The target is a ParB N-terminal domain-containing protein from a Halanaerobiaceae bacterium, possibly just one domain of it, and the binder is a nanobody. All structures and effects described here come from a structural model and, though plausible, remain unverified by experiment.

Target sequence: MLSALSLFRKPRYKSFSEEVNGRKLISRSYKGTRPIDVNKVVGSVGRCQNGQKECIDKHSQRYQNIKKALQNLQVLPAIKVYVLDNEYYIVDGHHRVEASKEVGVEFLDAEIIEFKYH

Starting nanobody: QVQLQESGGGLVQAGGSLRLSCKASGIIFKDYTMTWYRQAPGKERELVALITIGGAANTVDSVKGRFTISRDNVQNTVYLEMNNLKPEDTAVYYCNARRYPTRENYWGQGTQVTVSS

Folding the sequences together gives this model.
Amino acid sequence: MLSALSLFRKPRYKSFSEEVNGRKLISRSYKGTRPIDVNKVVGSVGRCQNGQKECIDKHSQRYQNIKKALQNLQVLPAIKVYVLDNEYYIVDGHHRVEASKEVGVEFLDAEIIEFKYH
Amino acid sequence: QVQLQESGGGLVQAGGSLRLSCKASGIIFKDYTMTWYRQAPGKERELVALITIGGAANTVDSVKGRFTISRDNVQNTVYLEMNNLKPEDTAVYYCNARRYPTRENYWGQGTQVTVSS
């Protein structure tokens, strides 16, 4: 769904490997488990690759169960993400992120590894 | 023994603010997800806000932008900051402590919030 002016299309997930391709690693830091704003999730580390319109089956029973749990603010396991330039890339938890965005849950707990590149 | 004690309720005019507290004893507080529920007369108890052990804090849509949940693991207390209160927020507010993945679950006695028009 997009209005005429904001018709831009749903953003497709960026690929972490493509974003860092040709760059030199400066650091890799484990940041522990912290809450993240799901709206800063912009990409994926392997699943939900470039070119896919939807990276998960939103009609599946798994997705619907996760959606129902999040609608009731039920606590689910922390997701796993990489951070690059203050943006998050999903390592594990694609269904939880997508369902959170759909139902309006803003924050999820995430295990975080931060990467910095030249 | 486990106790959850809510406080901070009362009578307030529409547009006003209240801060609810729920102090816990008898549990390792930092290991529990804390939730506020409310129940208006004749209605089922409904979820209002939740904060995880990791600190992820979320509210239901009807109070988003007006209510904020927070926790203090040193004081073993969860808070609900309620702003721009409306008559429909009138209810008994209950705090709940739950530890995942077990289904261990404790409730407070509730505190009355009454919002007059």
């Amino acid at each position: 769904m997009l209005s005429a002016l904001s018709l831009f299309r749903k953003p497709r997930y960026k690929s972490f490997s493509e974003e860092v391709n040709g760059r030199k690693l400066i650091s890799r830091s484990y940041k522990g488990t912290r809450p993240i704003d799901v709206n800063k999730v912009v990409g994926s580390v392997g699943r939900c690759q470039n070119g896919q319109k939807e990276c998960i089956d939103k009609h599946s029973q798994r997705y619907q169960n996760i959606k129902k749990a999040l609608q009731n603010l039920q606590v689910l396991p922390a997701i796993k993400v990489y951070v690059l330039d203050n943006e998050y890339y999903i390592v594990d938890g694609h269904h939880r992120v997508e369902a959170s965005k759909e139902v309006g849950v803003e924050f999820l707990d995430a295990e975080i590894i931060e990467f910095k590149y030249h | 023994q486990v106790q959850l004690q809510e406080s901070g309720g009362g009578l307030v005019q529409a547009g006003g603010s209240l801060r609810l507290s729920c102090k816990a004893s008898g549990i390792i507080f930092k290991d529990y997800t804390m939730t506020w529920y409310r129940q208006a007369p004749g209605k089922e108890r409904e979820l209002v806000a939740l904060i995880t052990i990791g600190g992820a804090a979320n509210t239901v849509d009807s109070v988003k932008g007006r209510f904020t949940i927070s926790r203090d693991n040193v004081q073993n207390t969860v808070y609900l900051e309620m702003n721009n209160l409306k008559p429909e927020d009138t209810a008994v507010y209950y705090c709940n402590a739950r530890r995942y993945p077990t289904r261990e679950n404790y409730w407070g006695q509730g505190t009355q919030v009454t919002v007059s028009s």

Residues are numbered sequentially along each chain. The nanobody's Thr33 (CDR1), Thr52 (CDR2) and Tyr100 (CDR3) rest against target Val75, framework Leu47 against target Leu73, and CDR2's Leu50 against both. Also in CDR2, Ala56 lies on target Phe107 and Leu108, and Asn58 on target Leu73.

Hydrogen bonds run from Thr52 and the Ala56 backbone to target Asp109, from Asn58 to the backbone of target Glu106 and Phe107, and from framework Lys64 to the backbone of target Gly104. Each mutant is compared with its parent, the best design so far.

## Mutant 1

Is Gly54Ala + Gly55Arg + Asn58Ser + Thr59Val beneficial, detrimental or neutral?

Prediction: Strongly detrimental. The model finds no convincing bound arrangement. In the parent, both glycines skim target Pro35 and Asp109, and Thr59 grazes target Leu73. A shorter serine might miss Asn58's backbone hydrogen bonds, but any of these CDR2 mutations could contribute.

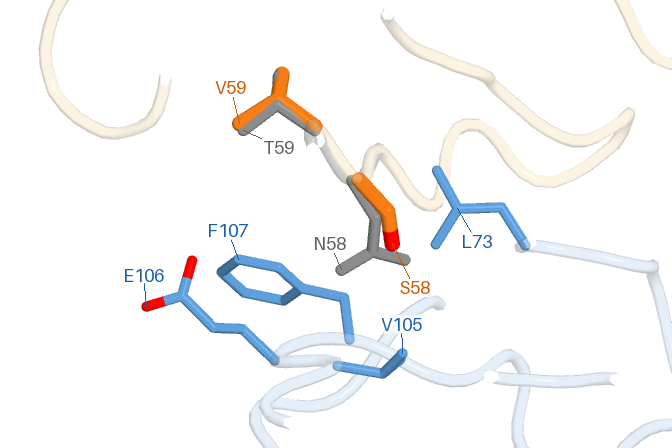
Asn58Ser + Thr59Val laid onto the parent's pose near target Leu73, Glu106 and Phe107, with old side chains gray, new ones orange and target residues blue. Only one of the repeated predictions is pictured each time, with dashes for its possible hydrogen bonds; only those that persist from model to model count as bonds in the text.

## Mutant 2

Were the binder to carry Gly54Asp + Ala56Leu, how would it fare?

Prediction: Likely far worse than the parent. No reliable pose emerges. Aspartate may repel target Asp109, and leucine may be too bulky where Ala56 meets target Phe107 and Leu108. The two effects cannot be separated.

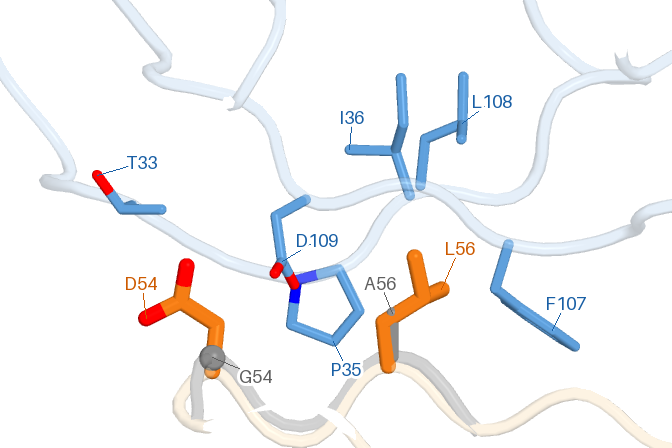
Gly54Asp + Ala56Leu overlaid on the parent's pose, with target Pro35, Phe107, Leu108 and Asp109.

## Mutant 3

Is Arg98Lys a good or bad idea for binding?

Prediction: Neither, as modelled binding holds steady. This CDR3 position keeps its positive charge, and neither side chain makes lasting contact with the target. The parent stays.

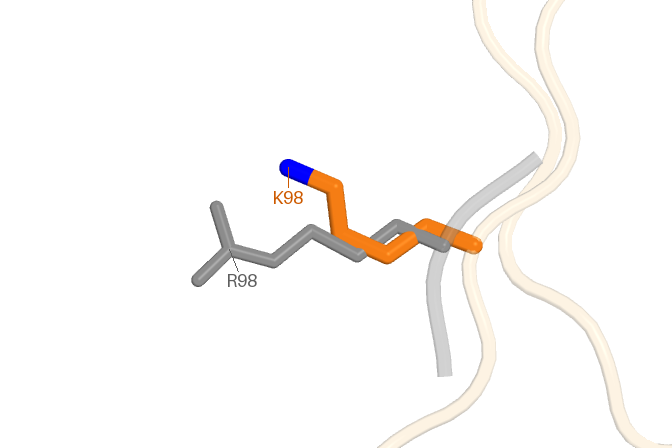
Arg98Lys, with no target residue near enough to draw.

## Mutant 4

What does Ala56Asp do to affinity?

Prediction: It sharply reduces expected affinity. The binder no longer docks convincingly. A carboxylate replaces the methyl group beside target Phe107 and Leu108, probably burying a negative charge close to that of target Asp109.

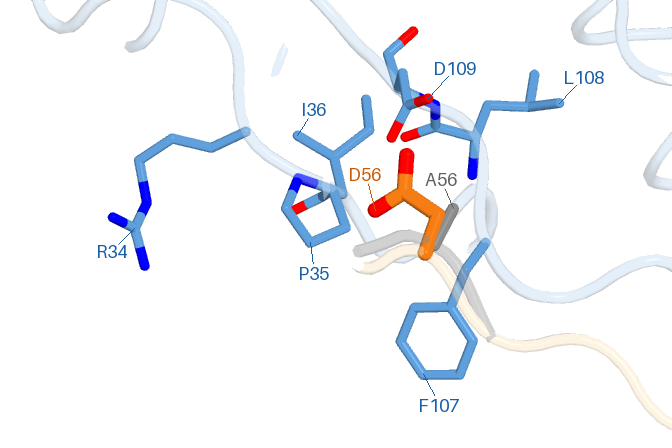
Ala56Asp superimposed on the parent's pose, with target Phe107, Leu108 and Asp109.

## Mutant 5

Could Gly55Val give the binder a tighter hold?

Prediction: No, the computed hold is looser. Gly55 only brushes target Pro35 and Asp109, yet with valine the pose becomes uncertain. Those slight contacts explain little; perhaps CDR2 needs a backbone shape here that glycine adopts more easily.

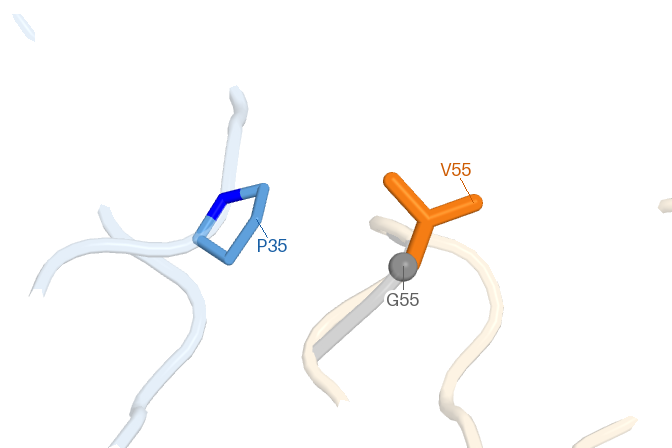
Gly55Val beside target Pro35.

## Mutant 6

Which label suits Gly54Val: beneficial, detrimental or neutral?

Prediction: Beneficial. Where glycine hardly reaches the target, valine nestles against target Thr33 and Asp109. The Ala56 backbone loses its hydrogen bond to target Asp109, but the added packing apparently outweighs that. This mutant becomes the parent.

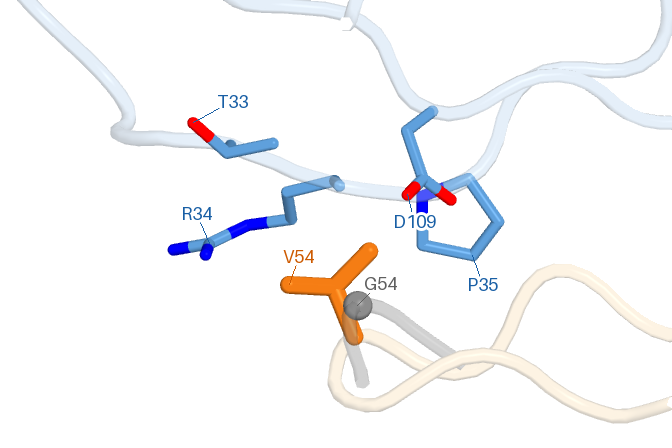
Gly54Val with target Thr33, Arg34, Pro35 and Asp109.

## Mutant 7

How would a binder carrying Ala56Thr compare with the parent?

Prediction: Likely better. Threonine keeps alanine's contacts with target Phe107 and Leu108, reaches target Pro35 and hydrogen-bonds to target Asp109. A small, neutral side chain with a hydroxyl seems to suit this spot, since it can donate a hydrogen bond to the carboxylate that aspartate would repel. Thr56 carries forward.

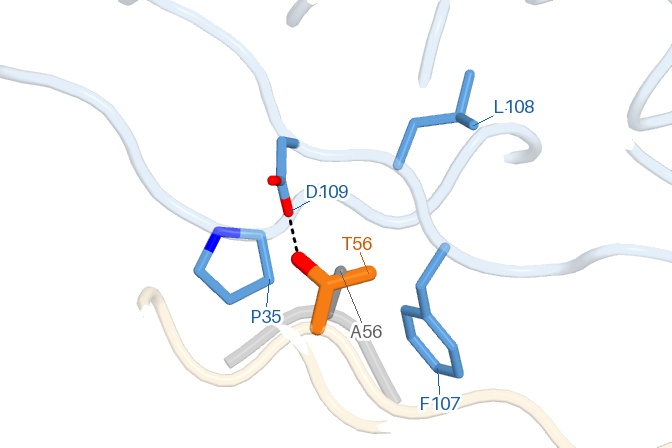
Ala56Thr among target Pro35, Phe107, Leu108 and Asp109.

## Mutant 8

Good idea or bad for binding: Leu50Arg + Thr56Pro + Asn58Glu + Thr59Ser?

Prediction: Bad, with a steep drop in modelled binding. There is no dependable pose. Arginine brings charge to the hydrophobic target Leu73 and Val75, proline removes Thr56's hydroxyl, and glutamate lacks Asn58's side-chain hydrogen-bond donor. These are all plausible causes, and none is isolated.

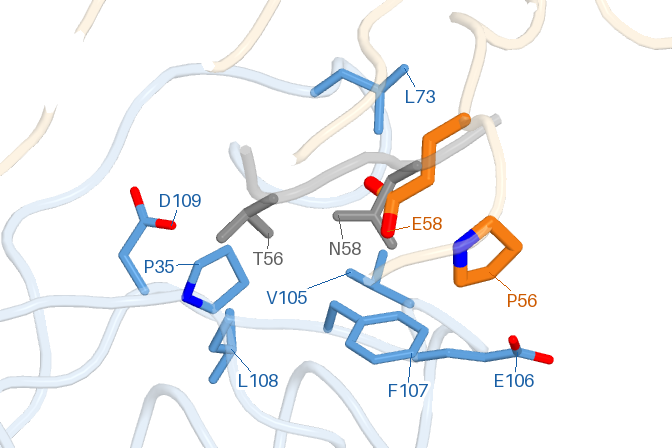
Thr56Pro + Asn58Glu near target Leu73, Glu106, Phe107 and Asp109.

## Mutant 9

What happens to affinity with Asn58Ile?

Prediction: Expected affinity falls greatly. The model cannot settle on a placement. Isoleucine could in principle lie against target Leu73, but its side chain cannot hydrogen-bond to the backbone of target Glu106 and Phe107. That suggests asparagine's amide is an anchor.

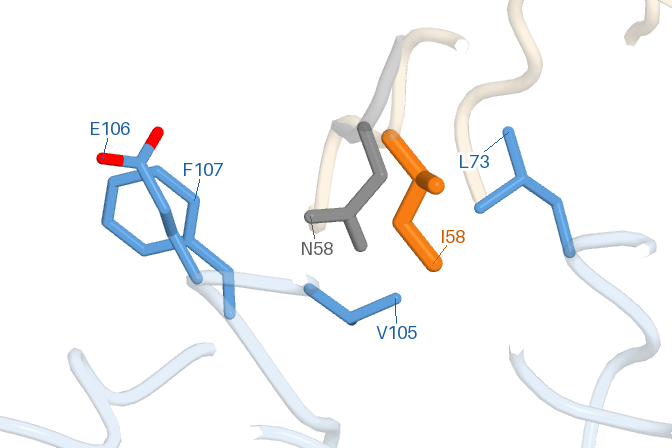
Asn58Ile laid onto the parent's pose, with target Leu73, Glu106 and Phe107.

## Mutant 10

Might Leu50Val + Thr56Ser tighten the binder's grip?

Prediction: Yes, the modelled grip is tighter. Val50 keeps target Leu73 but lets go of target Val75, which the binder's Thr52 now contacts, as it did at the start. Ser56 gives up target Pro35, retains its other contacts and adds hydrogen bonds to the backbone of target Leu108 and Asp109. The smaller side chains may let CDR2 sit closer to that strand, though the credit belongs to the pair. Both are kept.

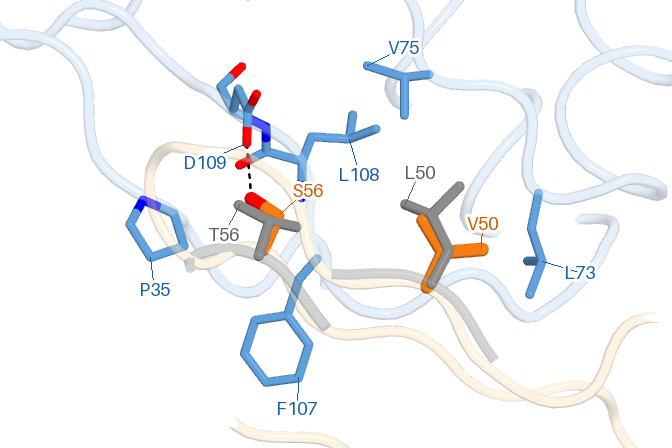
Leu50Val + Thr56Ser with target Leu73, Val75, Leu108 and Asp109.

## Mutant 11

Does Ala57Ser count as beneficial, detrimental or neutral?

Prediction: Strongly detrimental. Ala57 in CDR2 has only a glancing contact with target Phe107, yet serine leaves the complex without a trustworthy pose. The contacts do not explain so large an effect.

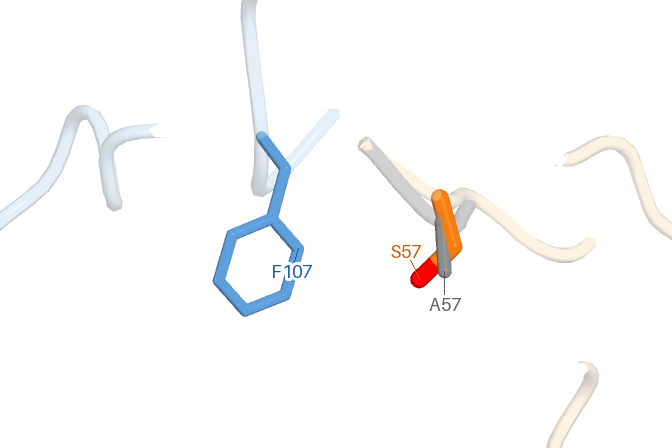
Ala57Ser overlaid on the parent's pose beside target Phe107.

## Mutant 12

With Thr52Ser + Thr59Val + Tyr100Ile + Pro101Ser, how would the binder fare?

Prediction: Likely better than the parent. Ser52 preserves threonine's contact with target Val75 and its hydrogen bond to target Asp109, while packing less against the latter. Val59 still only grazes target Leu73, Ile100 largely withdraws from target Val75, and position 101 in CDR3 remains out of steady contact.

Framework Leu47 gains contact with Asn72 on a target helix, possibly reflecting a small shift in seating. No single mutation clearly explains the gain, and all four pass to the new parent.

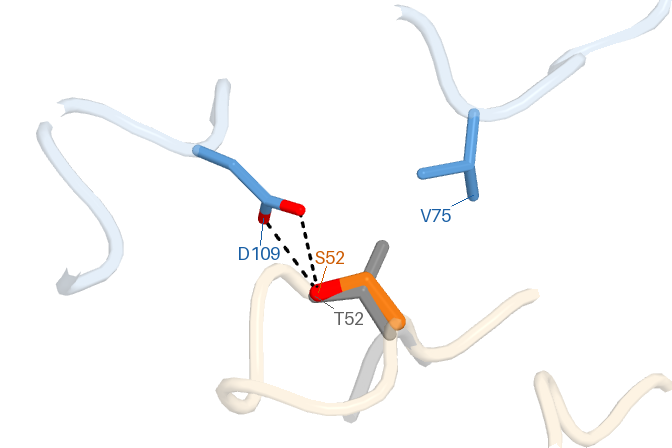
Thr52Ser with target Val75 and Asp109.

## Mutant 13

For binding, is Val50Glu a good idea or a bad one?

Prediction: A bad one, as computed binding drops heavily. No credible pose remains. Valine offers target Leu73 a nonpolar partner, whereas glutamate would probably have to shed water there with nothing to offset its charge.

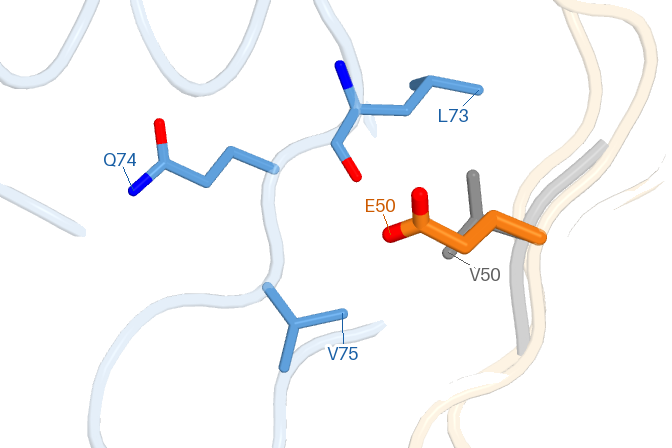
Val50Glu superimposed on the parent's pose near target Leu73, Gln74 and Val75.

## Mutant 14

How does Ser56Arg + Val59Leu affect affinity?

Prediction: It greatly lowers expected affinity. The docking becomes unreliable. Although arginine could attract target Asp109, it is probably too large to reproduce serine's close hydrogen bonds along the strand. Position 59 has little target contact in the parent, but Leu59 may share the blame.

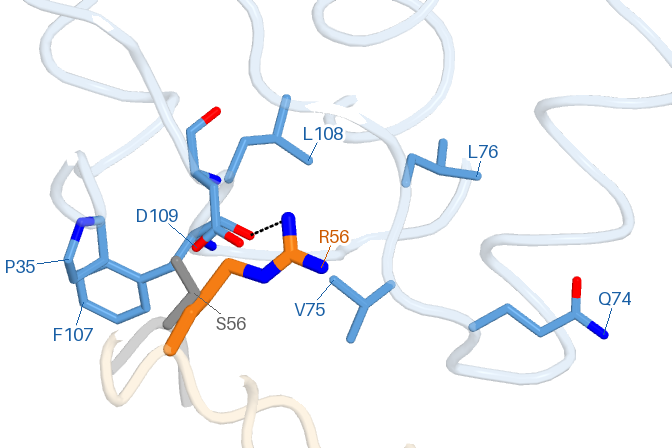
Ser56Arg near target Pro35, Phe107, Leu108 and Asp109.

## Mutant 15

Could Val50Leu + Val54Gly + Ser56Ala + Asn105Glu strengthen the hold?

Prediction: No, the modelled hold is much looser. Three mutations restore starting residues. Leu50 regains target Val75, but Gly54 surrenders valine's packing on target Thr33, Arg34 and Asp109. Ala56 hydrogen-bonds only through its backbone to target Asp109, replacing serine's richer network. Position 105 in CDR3 has no stable contact before or after. The losses at 54 and 56 are the likeliest explanation, consistent with Mutants 6 and 7.

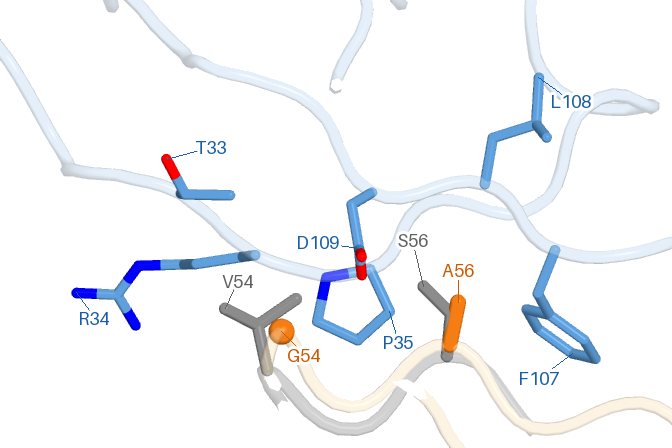
Val54Gly + Ser56Ala with target Thr33, Arg34, Leu108 and Asp109.

## Mutant 16

Beneficial, detrimental or neutral: which is Gly55Leu + Val59Pro?

Prediction: Strongly detrimental. The model cannot place the binder with confidence. In the parent, Gly55 merely skims target Pro35 and Val59 target Leu73, so backbone strain seems likelier than lost contacts. Either removing glycine or inserting proline could distort CDR2.

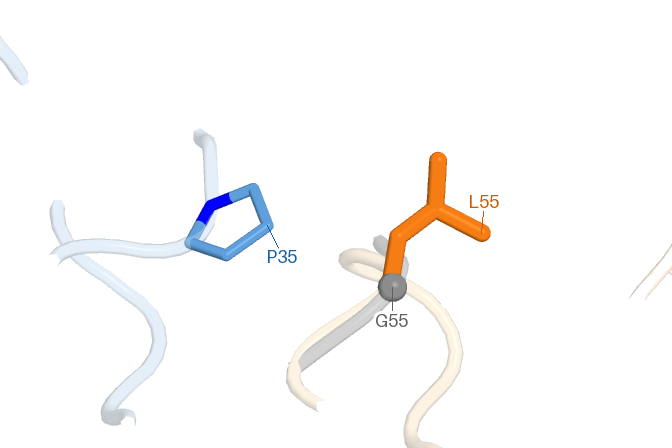
Gly55Leu laid onto the parent's pose beside target Pro35.

## What does this target want from a binder?

The best design is Mutant 12, predicted to be far better than the start, with a confidently modelled interface. It carries Leu50Val + Thr52Ser + Gly54Val + Ala56Ser + Thr59Val + Tyr100Ile + Pro101Ser.

Final nanobody: QVQLQESGGGLVQAGGSLRLSCKASGIIFKDYTMTWYRQAPGKERELVAVISIVGSANVVDSVKGRFTISRDNVQNTVYLEMNNLKPEDTAVYYCNARRISTRENYWGQGTQVTVSS

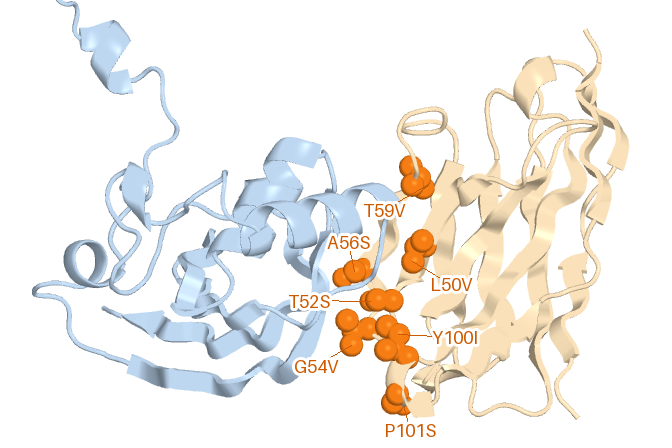
The final complex, with the target pale blue, the binder pale orange and side chains that differ from the start as orange spheres.

The predictions favor an interface carried by CDR2, with help from the framework and little direct input from CDR3. Nonpolar binder residues supply the packing: Leu47 on target Asn72 and Leu73, Val50 on target Leu73, and Val54 on target Thr33, Arg34 and Asp109.

Polar residues supply the hydrogen bonds. Small hydroxyl side chains at 52 and 56 engage target Asp109, with Ser56 also bonding to the neighboring target backbone. Asn58 holds the backbone of target Glu106 and Phe107, and Lys64 that of target Gly104.

The predictions also favor keeping Gly55 and Ala57, and avoiding acidic residues at 50 and 56 or a hydrophobic replacement for Asn58. Bulky residues or proline at 56 look risky too, although they appear only alongside other mutations.